Researcher: Which surface of the bacterial small ribosomal subunit protein bS18 does this antibody Fv cover?

Target: MANYYRKRVSPIKPGDPIDYKDVELLKKYITERGKIMPRRITGLTSKQQRDLTKSIKRARLVALLPYVNKES

Starting Fv: VH: EVQLVQSGAEVKKPGASVKVSCKASGYTFTDYSMHWVRQAPGQGLEWIGGIDPGEGITYYRRKFQGRVTMTADTSTSTVYMELSSLRSEDTAVYYCARILEEDDGIYDPFAYWGQGTLVTVSS VL: DVQVTQSPSSLSASVGDRVTITCRSSQSLLDIFGRNRLSWYLHKPGKAPQLLIYDASNRASGVPDRFSGSGSGTDFTLTISSLQPEDFATYYCLQVSSGTYTFGQGTKVEIK

Co-folded model of the target and the binder:
């Protein structure tokens, strides 16, 4: 019963583009501090993870997503 | 302290290109985006675009797409902006600017500015 | 594209006056993280712009408390509670929306 969660299934279908303007999608892959989640957590393919990382960094560049917060 | 030191004034003819440098110091160069803003005589401030210097990811305002190229050299902590096919309307002071850092994080507005580089385009 | 309009284009004031400048955006600047993505700058000829306010209402470090920002969504205000001699300058709002940075056209504050 604890294995019903489908951690391997990516919400991003293979071949689907990762749009830097899709903040709702990208937001799912950053932590509450704004860090990009590692691939072992995201369950994405290596290519998807690279594309996601570039899209998140582009979104940060144009201020659509936050940068990493500092701990106090 | 954060410092941004730009290259000196340039005089160019229409149709030429100009490349302005911005050398950064006092912080981790690759952790913050760098942006370029200009002000033509008698005009307001105008954003040109920006660069993530760690990844080399760039984004340009549509008006400048095809004429502007921004690059970064991490070994010298220097950002460059090259503007081609210059017109008299490109006469302006060009600033590099780094985004804001406060105690609780990094924010998108421009807090640290270079001294400005006057580019004059005249026949 | 998001358009940003400041008003007034210029104003005359005396030292000690309360000054109010407005900035209106064609689209809401409230993002999905609950931030109003508008900032205010002071700019004097021959000098680089100086950031005053970020996220509509937060003073940047080192900015005097006579500067305050307010507003939400599409309508924003910069207030200088008691104008000082060093405050005569051109003020700009800056919005970040739809993946671009757009400055307002500026408001020149002149000595009366």
């Amino acid at each position: 019963m604890a294995n019903y969660y489908r951690k391997r299934v990516s919400p991003i279908k293979p071949g689907d583009p990762i749009d830097y303007k899709d903040v709702e999608l990208l937001k799912k892959y950053i932590t509450e501090r704004g860090k990009i989640m590692p691939r072992r957590i995201t369950g994405l393919t290596s290519k998807q993870q690279r594309d996601l990382t570039k899209s998140i960094k582009r979104a940060r560049l144009v201020a659509l997503l936050p940068y990493v917060n500092k701990e106090s | 302290e954060v410092q941004l030191v730009q290259s000196g004034a340039e005089v160019k003819k229409p149709g030429a290109s100009v490349k302005v440098s911005c050398k950064a110091s006092g912080y981790t160069f690759t952790d913050y985006s760098m942006h370029w803003v200009r002000q033509a005589p008698g005009q307001g401030l105008e954003w040109i675009g920006g660069i993530d210097p760690g990844e080399g990811i760039t984004y340009y305002r549509r008006k400048f797409q095809g004429r502007v190229t921004m690059t970064a050299d991490t070994s010298t902590s220097t950002v460059y902006m090259e503007l081609s096919s210059l017109r008299s309307e490109d006469t302006a002071v060009y600033y590099c600017a780094r985004i804001l850092e406060e105690d609780d994080g990094i924010y998108d507005p421009f807090a640290y500015w270079g001294q400005g580089t006057l580019v004059t385009v005249s026949s | 594209d998001v358009q940003v309009t400041q008003s007034p284009s210029s104003l005359s004031a005396s030292v000690g006056d309360r000054v109010t400048i407005t900035c209106r955006s064609s689209q809401s600047l409230l993002d999905i993280f609950g931030r109003n993505r508008l900032s205010w700058y002071l700019h004097k000829p021959g000098k680089a712009p100086q950031l005053l306010i970020y996220d509509a209402s937060n003073r940047a470090s080192g900015v005097p408390d006579r500067f305050s920002g307010s507003g939400s969504g599409t309508d924003f205000t910069l207030t200088i509670s008691s104008l000082q001699p060093e405050d005569f300058a051109t003020y700009y709002c800056l919005q970040v929306s739809s993946g671009t940075y757009t400055f307002g056209q500026g408001t020149k504050v002149e000595i009366k």

Modeller: It covers a largely hydrophobic stretch from target Val62 to Tyr67, plus Val23, bordered by the positively charged Lys27, Lys57, Arg58 and Lys70. The structures are predicted, and every binding outcome is computed from them rather than measured. Antibody residues are marked heavy or light and numbered sequentially along each chain. Each variant is compared with its parent, the best design so far.

Researcher: What is the expected effect of heavy I106N with light V96T/Y101R?

Modeller: It is expected to diminish binding greatly. In the parent, heavy Ile106 rests on target Tyr67, light Val96 meets target Ala63, and light Tyr101 grazes that patch. The variant has no reliable pose, but polar and charged replacements plausibly suit this nonpolar surface poorly.

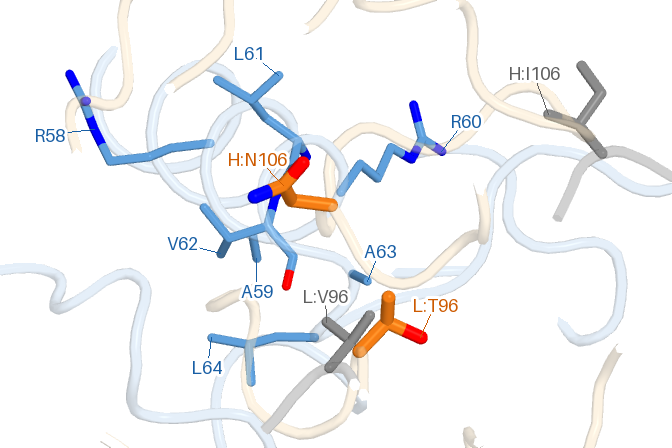
Heavy I106N and light V96T are overlaid on the parent's pose near target Arg58 to Leu64, with old side chains gray, new ones orange and target residues blue. Each close-up shows one of several predicted models, with close polar atoms joined by dashes; the discussion ignores those that don't recur across predictions.

Researcher: Say what heavy I106Y with light I32P/R37L does to the interaction.

Modeller: It loosens the predicted interaction sharply. Besides altering the contact with target Tyr67, it replaces light Ile32, which lies against target Val23 and Lys27, and light Arg37, which hydrogen-bonds to the target Ala63 backbone. Leucine's side chain cannot make that bond, though the new contacts are uncertain.

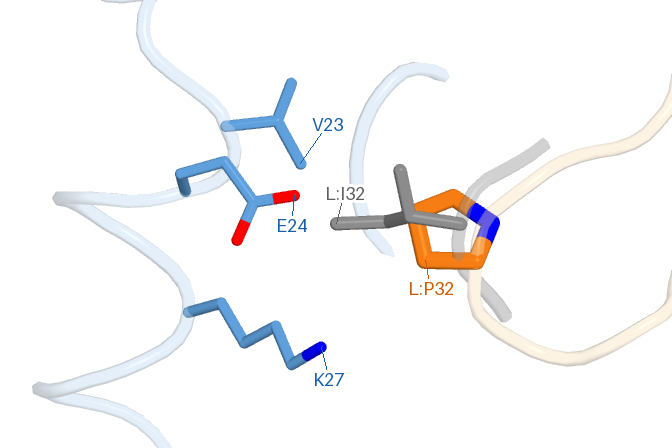
Light I32P is overlaid on the parent's pose beside target Val23, Glu24 and Lys27.

Researcher: Is heavy D52M/D103W/D108M likely to help or hurt?

Modeller: It is predicted to hurt. Heavy Asp108 sits against target Ala63, while the other two aspartates skim target Lys57 and Lys70. No dependable pose emerges, but shedding three negative charges beside a basic surface may contribute.

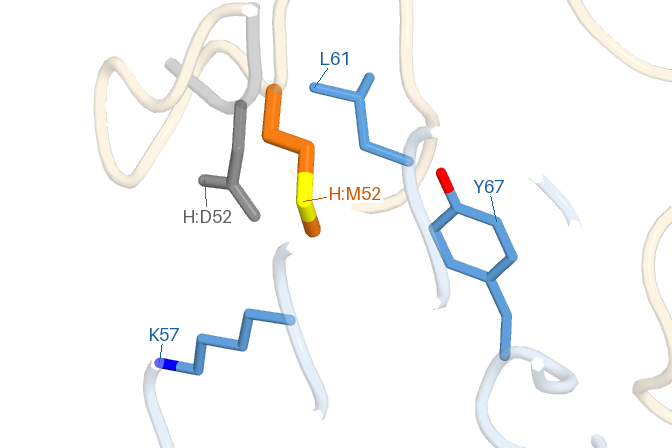
Heavy D52M is shown with target Lys57, Leu61 and Tyr67.

Researcher: Describe the change in predicted affinity from heavy I99F/E101Y with light G99L.

Modeller: Predicted affinity falls. In the parent's CDR-H3, heavy Ile99 contacts target Tyr67 and heavy Glu101 forms a salt bridge with target Lys70. Light Gly99 lies near target Val62 and Leu64. All three replacements are larger, so crowding is possible, although the variant cannot be placed with confidence.

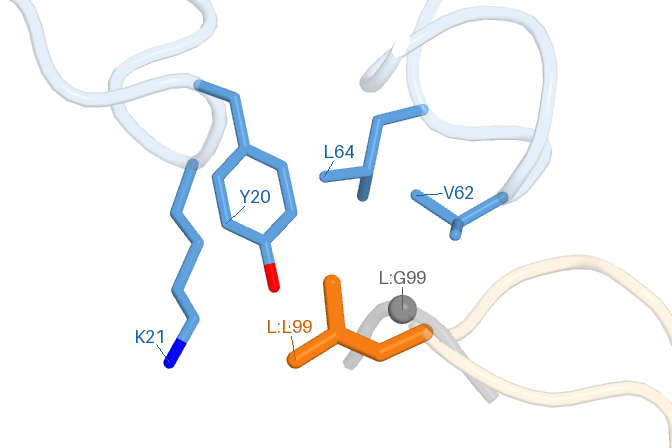
Light G99L is shown with target Tyr20, Lys21, Val62 and Leu64.

Researcher: What should I expect from heavy E101P/I106T with light V96S?

Modeller: Binding is expected to stay about the same, so the parent stays. The mutated positions lose the bridge to target Lys70, a contact with Tyr67 and most of one with Ala63. New packing may compensate: heavy His35 and Tyr59 meet target Leu61, and heavy Ile57 meets target Lys54.

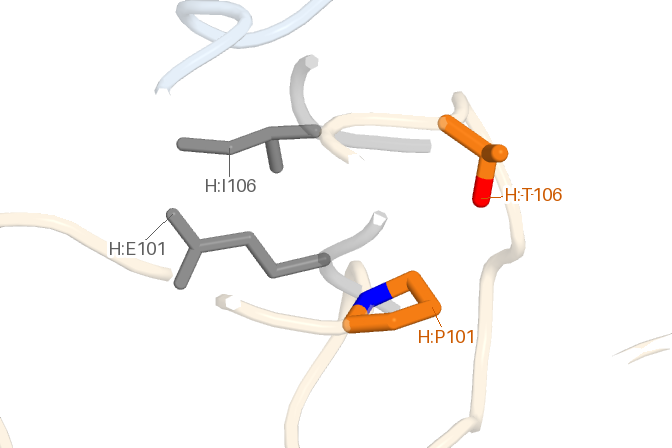
Heavy I106T and E101P are shown with the parent laid onto the variant's pose.

Researcher: What does heavy D103P with light Y101V do to the interaction?

Modeller: It tightens the modelled interaction, and this variant becomes the parent. Heavy Pro103 only brushes target Lys70, as the aspartate did, and light Val101 gives up the tyrosine's faint contacts. Heavy Ile57 gains target Lys54, while light Arg37 loses its hydrogen bond. These contacts do not explain the gain, though proline might stiffen CDR-H3 usefully.

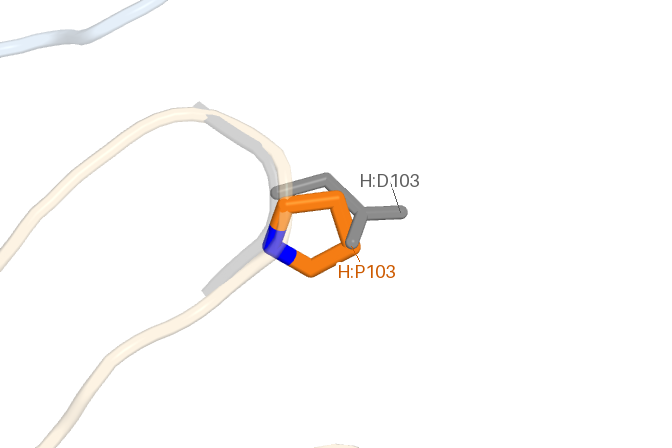
Heavy D103P is shown with the parent laid onto the variant's pose.

Researcher: Would heavy D108M with light F33K/R35N help or hurt?

Modeller: It is predicted to hurt badly, leaving no trustworthy pose. The parent's light Phe33 nestles among target Lys27, Ile30, Leu65 and Pro66, with light Arg35 at the margin, and heavy Asp108 meets target Ala63 and Tyr67. Putting a positive charge in that ring's mostly nonpolar niche is a plausible cause, but it is not isolated.

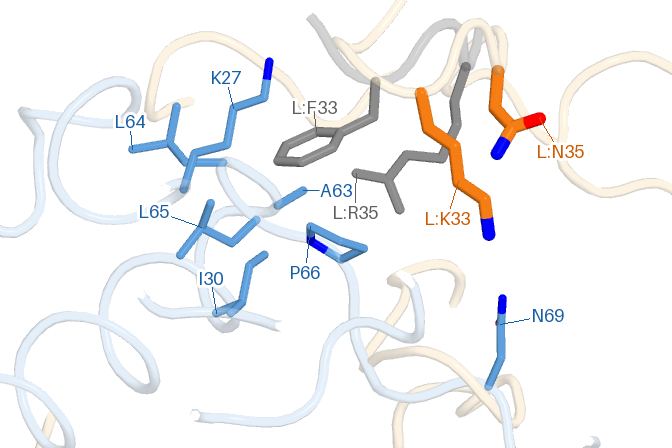
Light F33K/R35N is overlaid on the parent's pose near target Lys27, Ile30, Leu65 and Pro66.

Researcher: How does predicted affinity change with heavy H35L/G105L and light R35K?

Modeller: Predicted affinity falls steeply. In the parent, heavy His35 leans on target Leu61, heavy Gly105 skirts target Val68 to Lys70, and light Arg35 makes only glancing contact. Replacing glycine may restrict or crowd CDR-H3, but the variant's placement is too uncertain to tell.

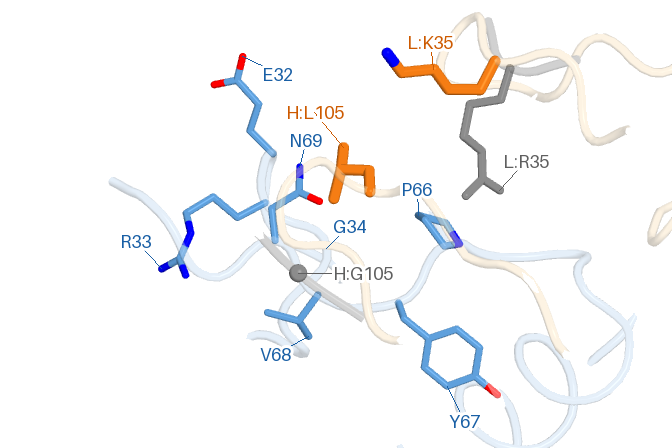
Heavy G105L and light R35K are overlaid on the parent's pose near target Glu32 to Gly34 and Pro66 to Asn69.

Researcher: What is the expected effect of heavy E101Q with light V96Y/V101W?

Modeller: It is expected to enhance binding, and all three mutations carry forward. Light Trp101 reaches target Ala63 where valine made no lasting contact, and light Tyr96 keeps the packing there. Heavy Thr58 gains a backbone hydrogen bond to target Arg58, and light Ile32 and Phe33 add target Glu24 and Val23, respectively. Aromatic cover over the small alanine may help outweigh the salt bridge that heavy Gln101 gives up.

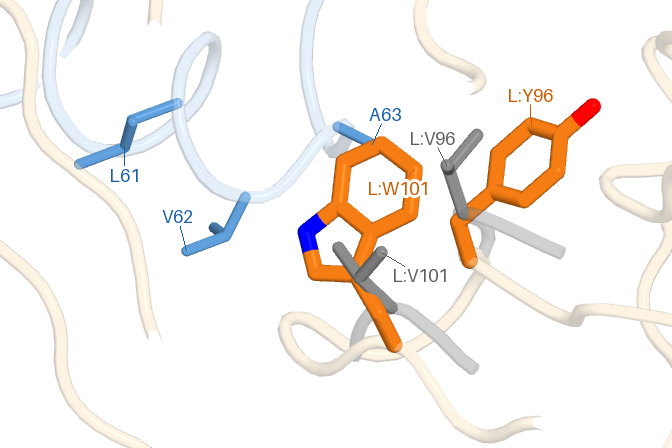
Light V96Y/V101W is shown with target Leu61, Val62 and Ala63.

Researcher: Say what heavy D52L/E102G/I106S does to the interaction.

Modeller: It loosens the predicted interaction. Heavy Leu52 gains packing against target Lys57 and Tyr67, and heavy position 102 remains out of steady contact. However, heavy Ser106 lets go of target Tyr67, and heavy Asp108 leaves target Ala63. Those losses, or a floppier CDR-H3, may outweigh several new contacts.

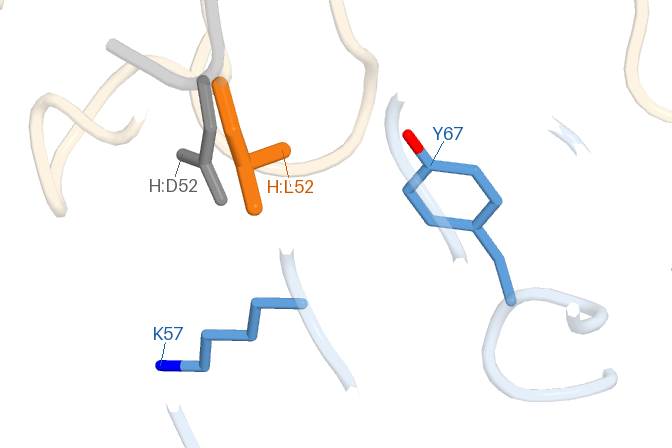
Heavy D52L is shown with target Lys57 and Tyr67.

Researcher: Is heavy D52L/Y107S likely to help or hurt?

Modeller: It is predicted to hurt severely. Heavy Leu52 meets target Lys57 and light Trp101 adds packing, but the heavy Thr58 bond to target Arg58 disappears, as does the light Ile32 contact with target Glu24. Heavy position 107 has no steady contact before or after, so any effect from it here is probably indirect.

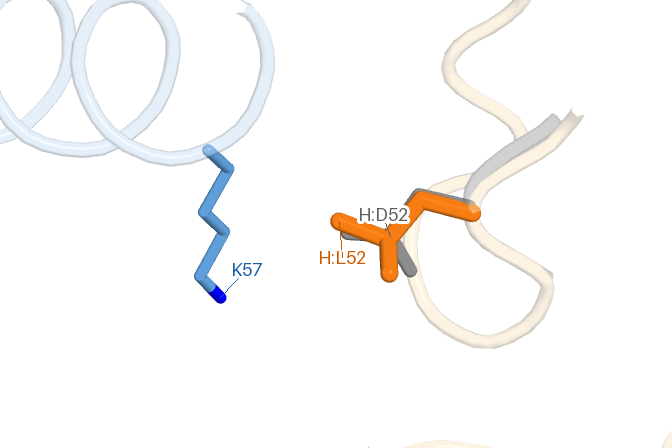
Heavy D52L is shown with target Lys57.

Researcher: Describe the change in predicted affinity from heavy D31E/E55R/I57L.

Modeller: Predicted affinity drops sharply, with no credible pose. In the parent's CDR-H2, heavy Glu55 pairs with target Lys57 and heavy Ile57 lies along target Lys54 and Arg58, while heavy Asp31 in CDR-H1 is peripheral. Arginine could turn that salt bridge into repulsion, although the other mutations may contribute.

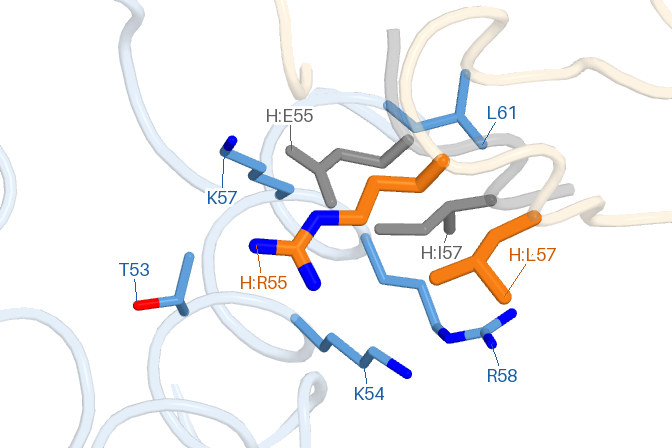
Heavy E55R/I57L is overlaid on the parent's pose near target Lys54, Lys57 and Arg58.

Researcher: What should I expect from heavy I57L with light R37N/T100R?

Modeller: Binding is expected to diminish greatly, and the new contacts are unresolved. The parent's light Arg37 and Thr100 only graze target Ala63 and Val62. Heavy I57L appears in both this variant and the previous one, hinting that isoleucine's branching suits the target helix, but neither isolates it.

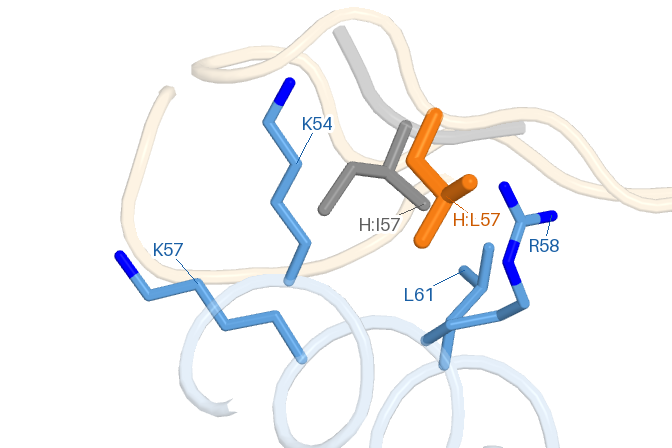
Heavy I57L is overlaid on the parent's pose near target Lys54, Lys57, Arg58 and Leu61.

Researcher: What does heavy D31E/Y107S do to the interaction?

Modeller: It loosens the modelled interaction. The longer heavy Glu31 turns a faint contact with target Lys70 into a salt bridge, and light Trp101 adds target Val62. Yet heavy Ser107 makes no lasting contact, and heavy Thr58 loses its bond to target Arg58. Removing the tyrosine may unsettle CDR-H3 in this setting.

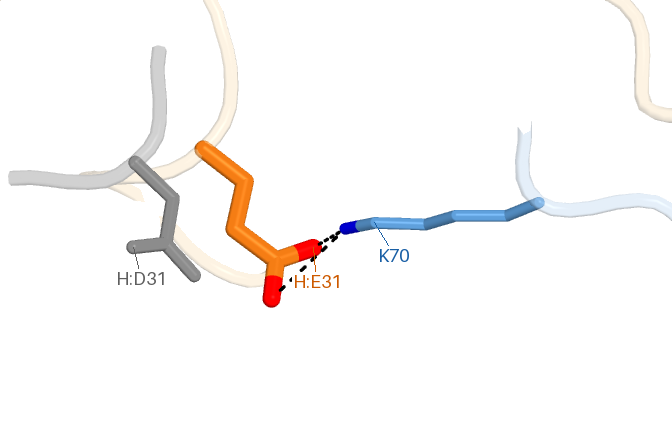
Heavy D31E is shown with target Lys70.

Researcher: Would heavy D52L with light T100S help or hurt?

Modeller: The predicted interaction stays about the same, and the parent is kept. Heavy Leu52 settles against target Lys57 and Leu61, which aspartate only skimmed, while light Ser100 still brushes target Val62. The added packing may simply offset the lost negative charge.

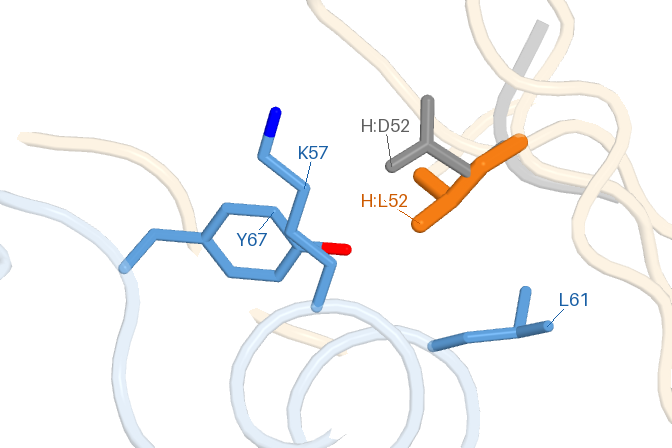
Heavy D52L is shown with target Lys57, Leu61 and Tyr67.

Researcher: How does predicted affinity change with heavy Y59N and light S97D/G99M?

Modeller: Predicted affinity falls a long way. Heavy Asn59 touches target Leu61 and Val62 but lacks the tyrosine's contact with target Tyr20. Light Asp97 loses a faint contact with target Leu64, while light Met99 presses against target Lys21, Val62 and Leu64. Contacts with target Lys54, Glu24 and Ala63 are lost elsewhere, suggesting that the fit shifts.

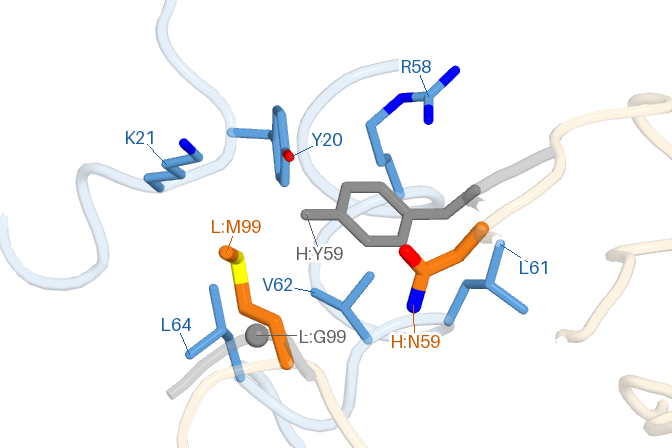
Light G99M and heavy Y59N are shown with target Tyr20, Lys21, Leu61, Val62 and Leu64.

Researcher: What is the expected effect of heavy D31E/Y107S/D108H?

Modeller: It is expected to enhance binding, and this becomes the parent. Heavy Glu31 bridges to target Lys70, and heavy Ser107 now meets target Tyr67 as heavy Ile99 leaves it. Heavy Trp47, Ile57 and Tyr59 gain target Val62, Lys57 and Arg58, respectively, though the heavy Thr58 bond goes. Heavy D31E/Y107S alone fares worse than the same parent, so D108H makes the difference in this combination. Heavy His108 loses the aspartate's contact with target Ala63 and makes no steady new one, so it may act by reshaping the loop.

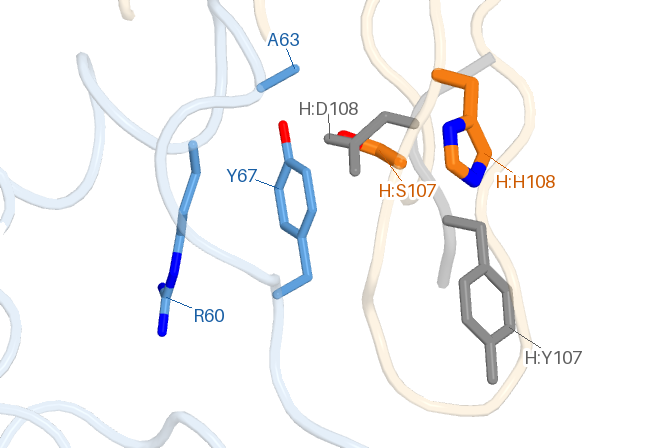
Heavy Y107S/D108H is shown with target Arg60, Ala63 and Tyr67.

Researcher: Which design is best overall?

Modeller: That variant, which is predicted to bind far better than the start. It carries heavy D31E/E101Q/D103P/Y107S/D108H and light V96Y/Y101W.

Final Fv: VH: EVQLVQSGAEVKKPGASVKVSCKASGYTFTEYSMHWVRQAPGQGLEWIGGIDPGEGITYYRRKFQGRVTMTADTSTSTVYMELSSLRSEDTAVYYCARILQEPDGISHPFAYWGQGTLVTVSS VL: DVQVTQSPSSLSASVGDRVTITCRSSQSLLDIFGRNRLSWYLHKPGKAPQLLIYDASNRASGVPDRFSGSGSGTDFTLTISSLQPEDFATYYCLQYSSGTWTFGQGTKVEIK

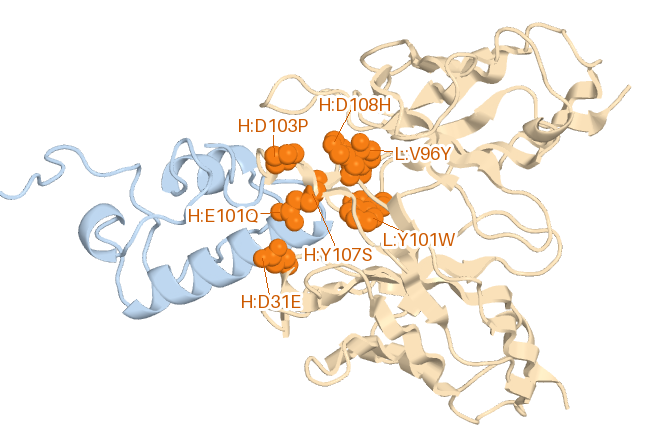
The whole final complex shows the target in pale blue and the antibody in pale orange, with side chains that differ from the start as orange spheres.

Researcher: What does this target want from a binder?

Modeller: The predictions favor a largely aromatic centre with acids at its rim. Light Trp101 and heavy His35, Trp47 and Tyr59 cover target Leu61 to Ala63, and that tyrosine also hydrogen-bonds to target Tyr20. Light Ile32 and Phe33 provide nonpolar cover for target Val23, Lys27, Leu65 and Pro66, as heavy Ile57 does along target Lys57 and Arg58. Heavy Glu55 and Glu31 pair with target Lys57 and Lys70. In CDR-H3, heavy Pro103 and Gly105 bond backbone to backbone with target Lys70 and Tyr67.

The predictions disfavor variants that put positive charge at heavy 55, light 33 or light 101, add bulk at heavy Gly105 or light Gly99, or replace heavy Ile57 or Tyr59. Those mutations all come in combinations, so each warning is an inference, and heavy Y107S shows how much a predicted outcome can depend on a neighbouring residue.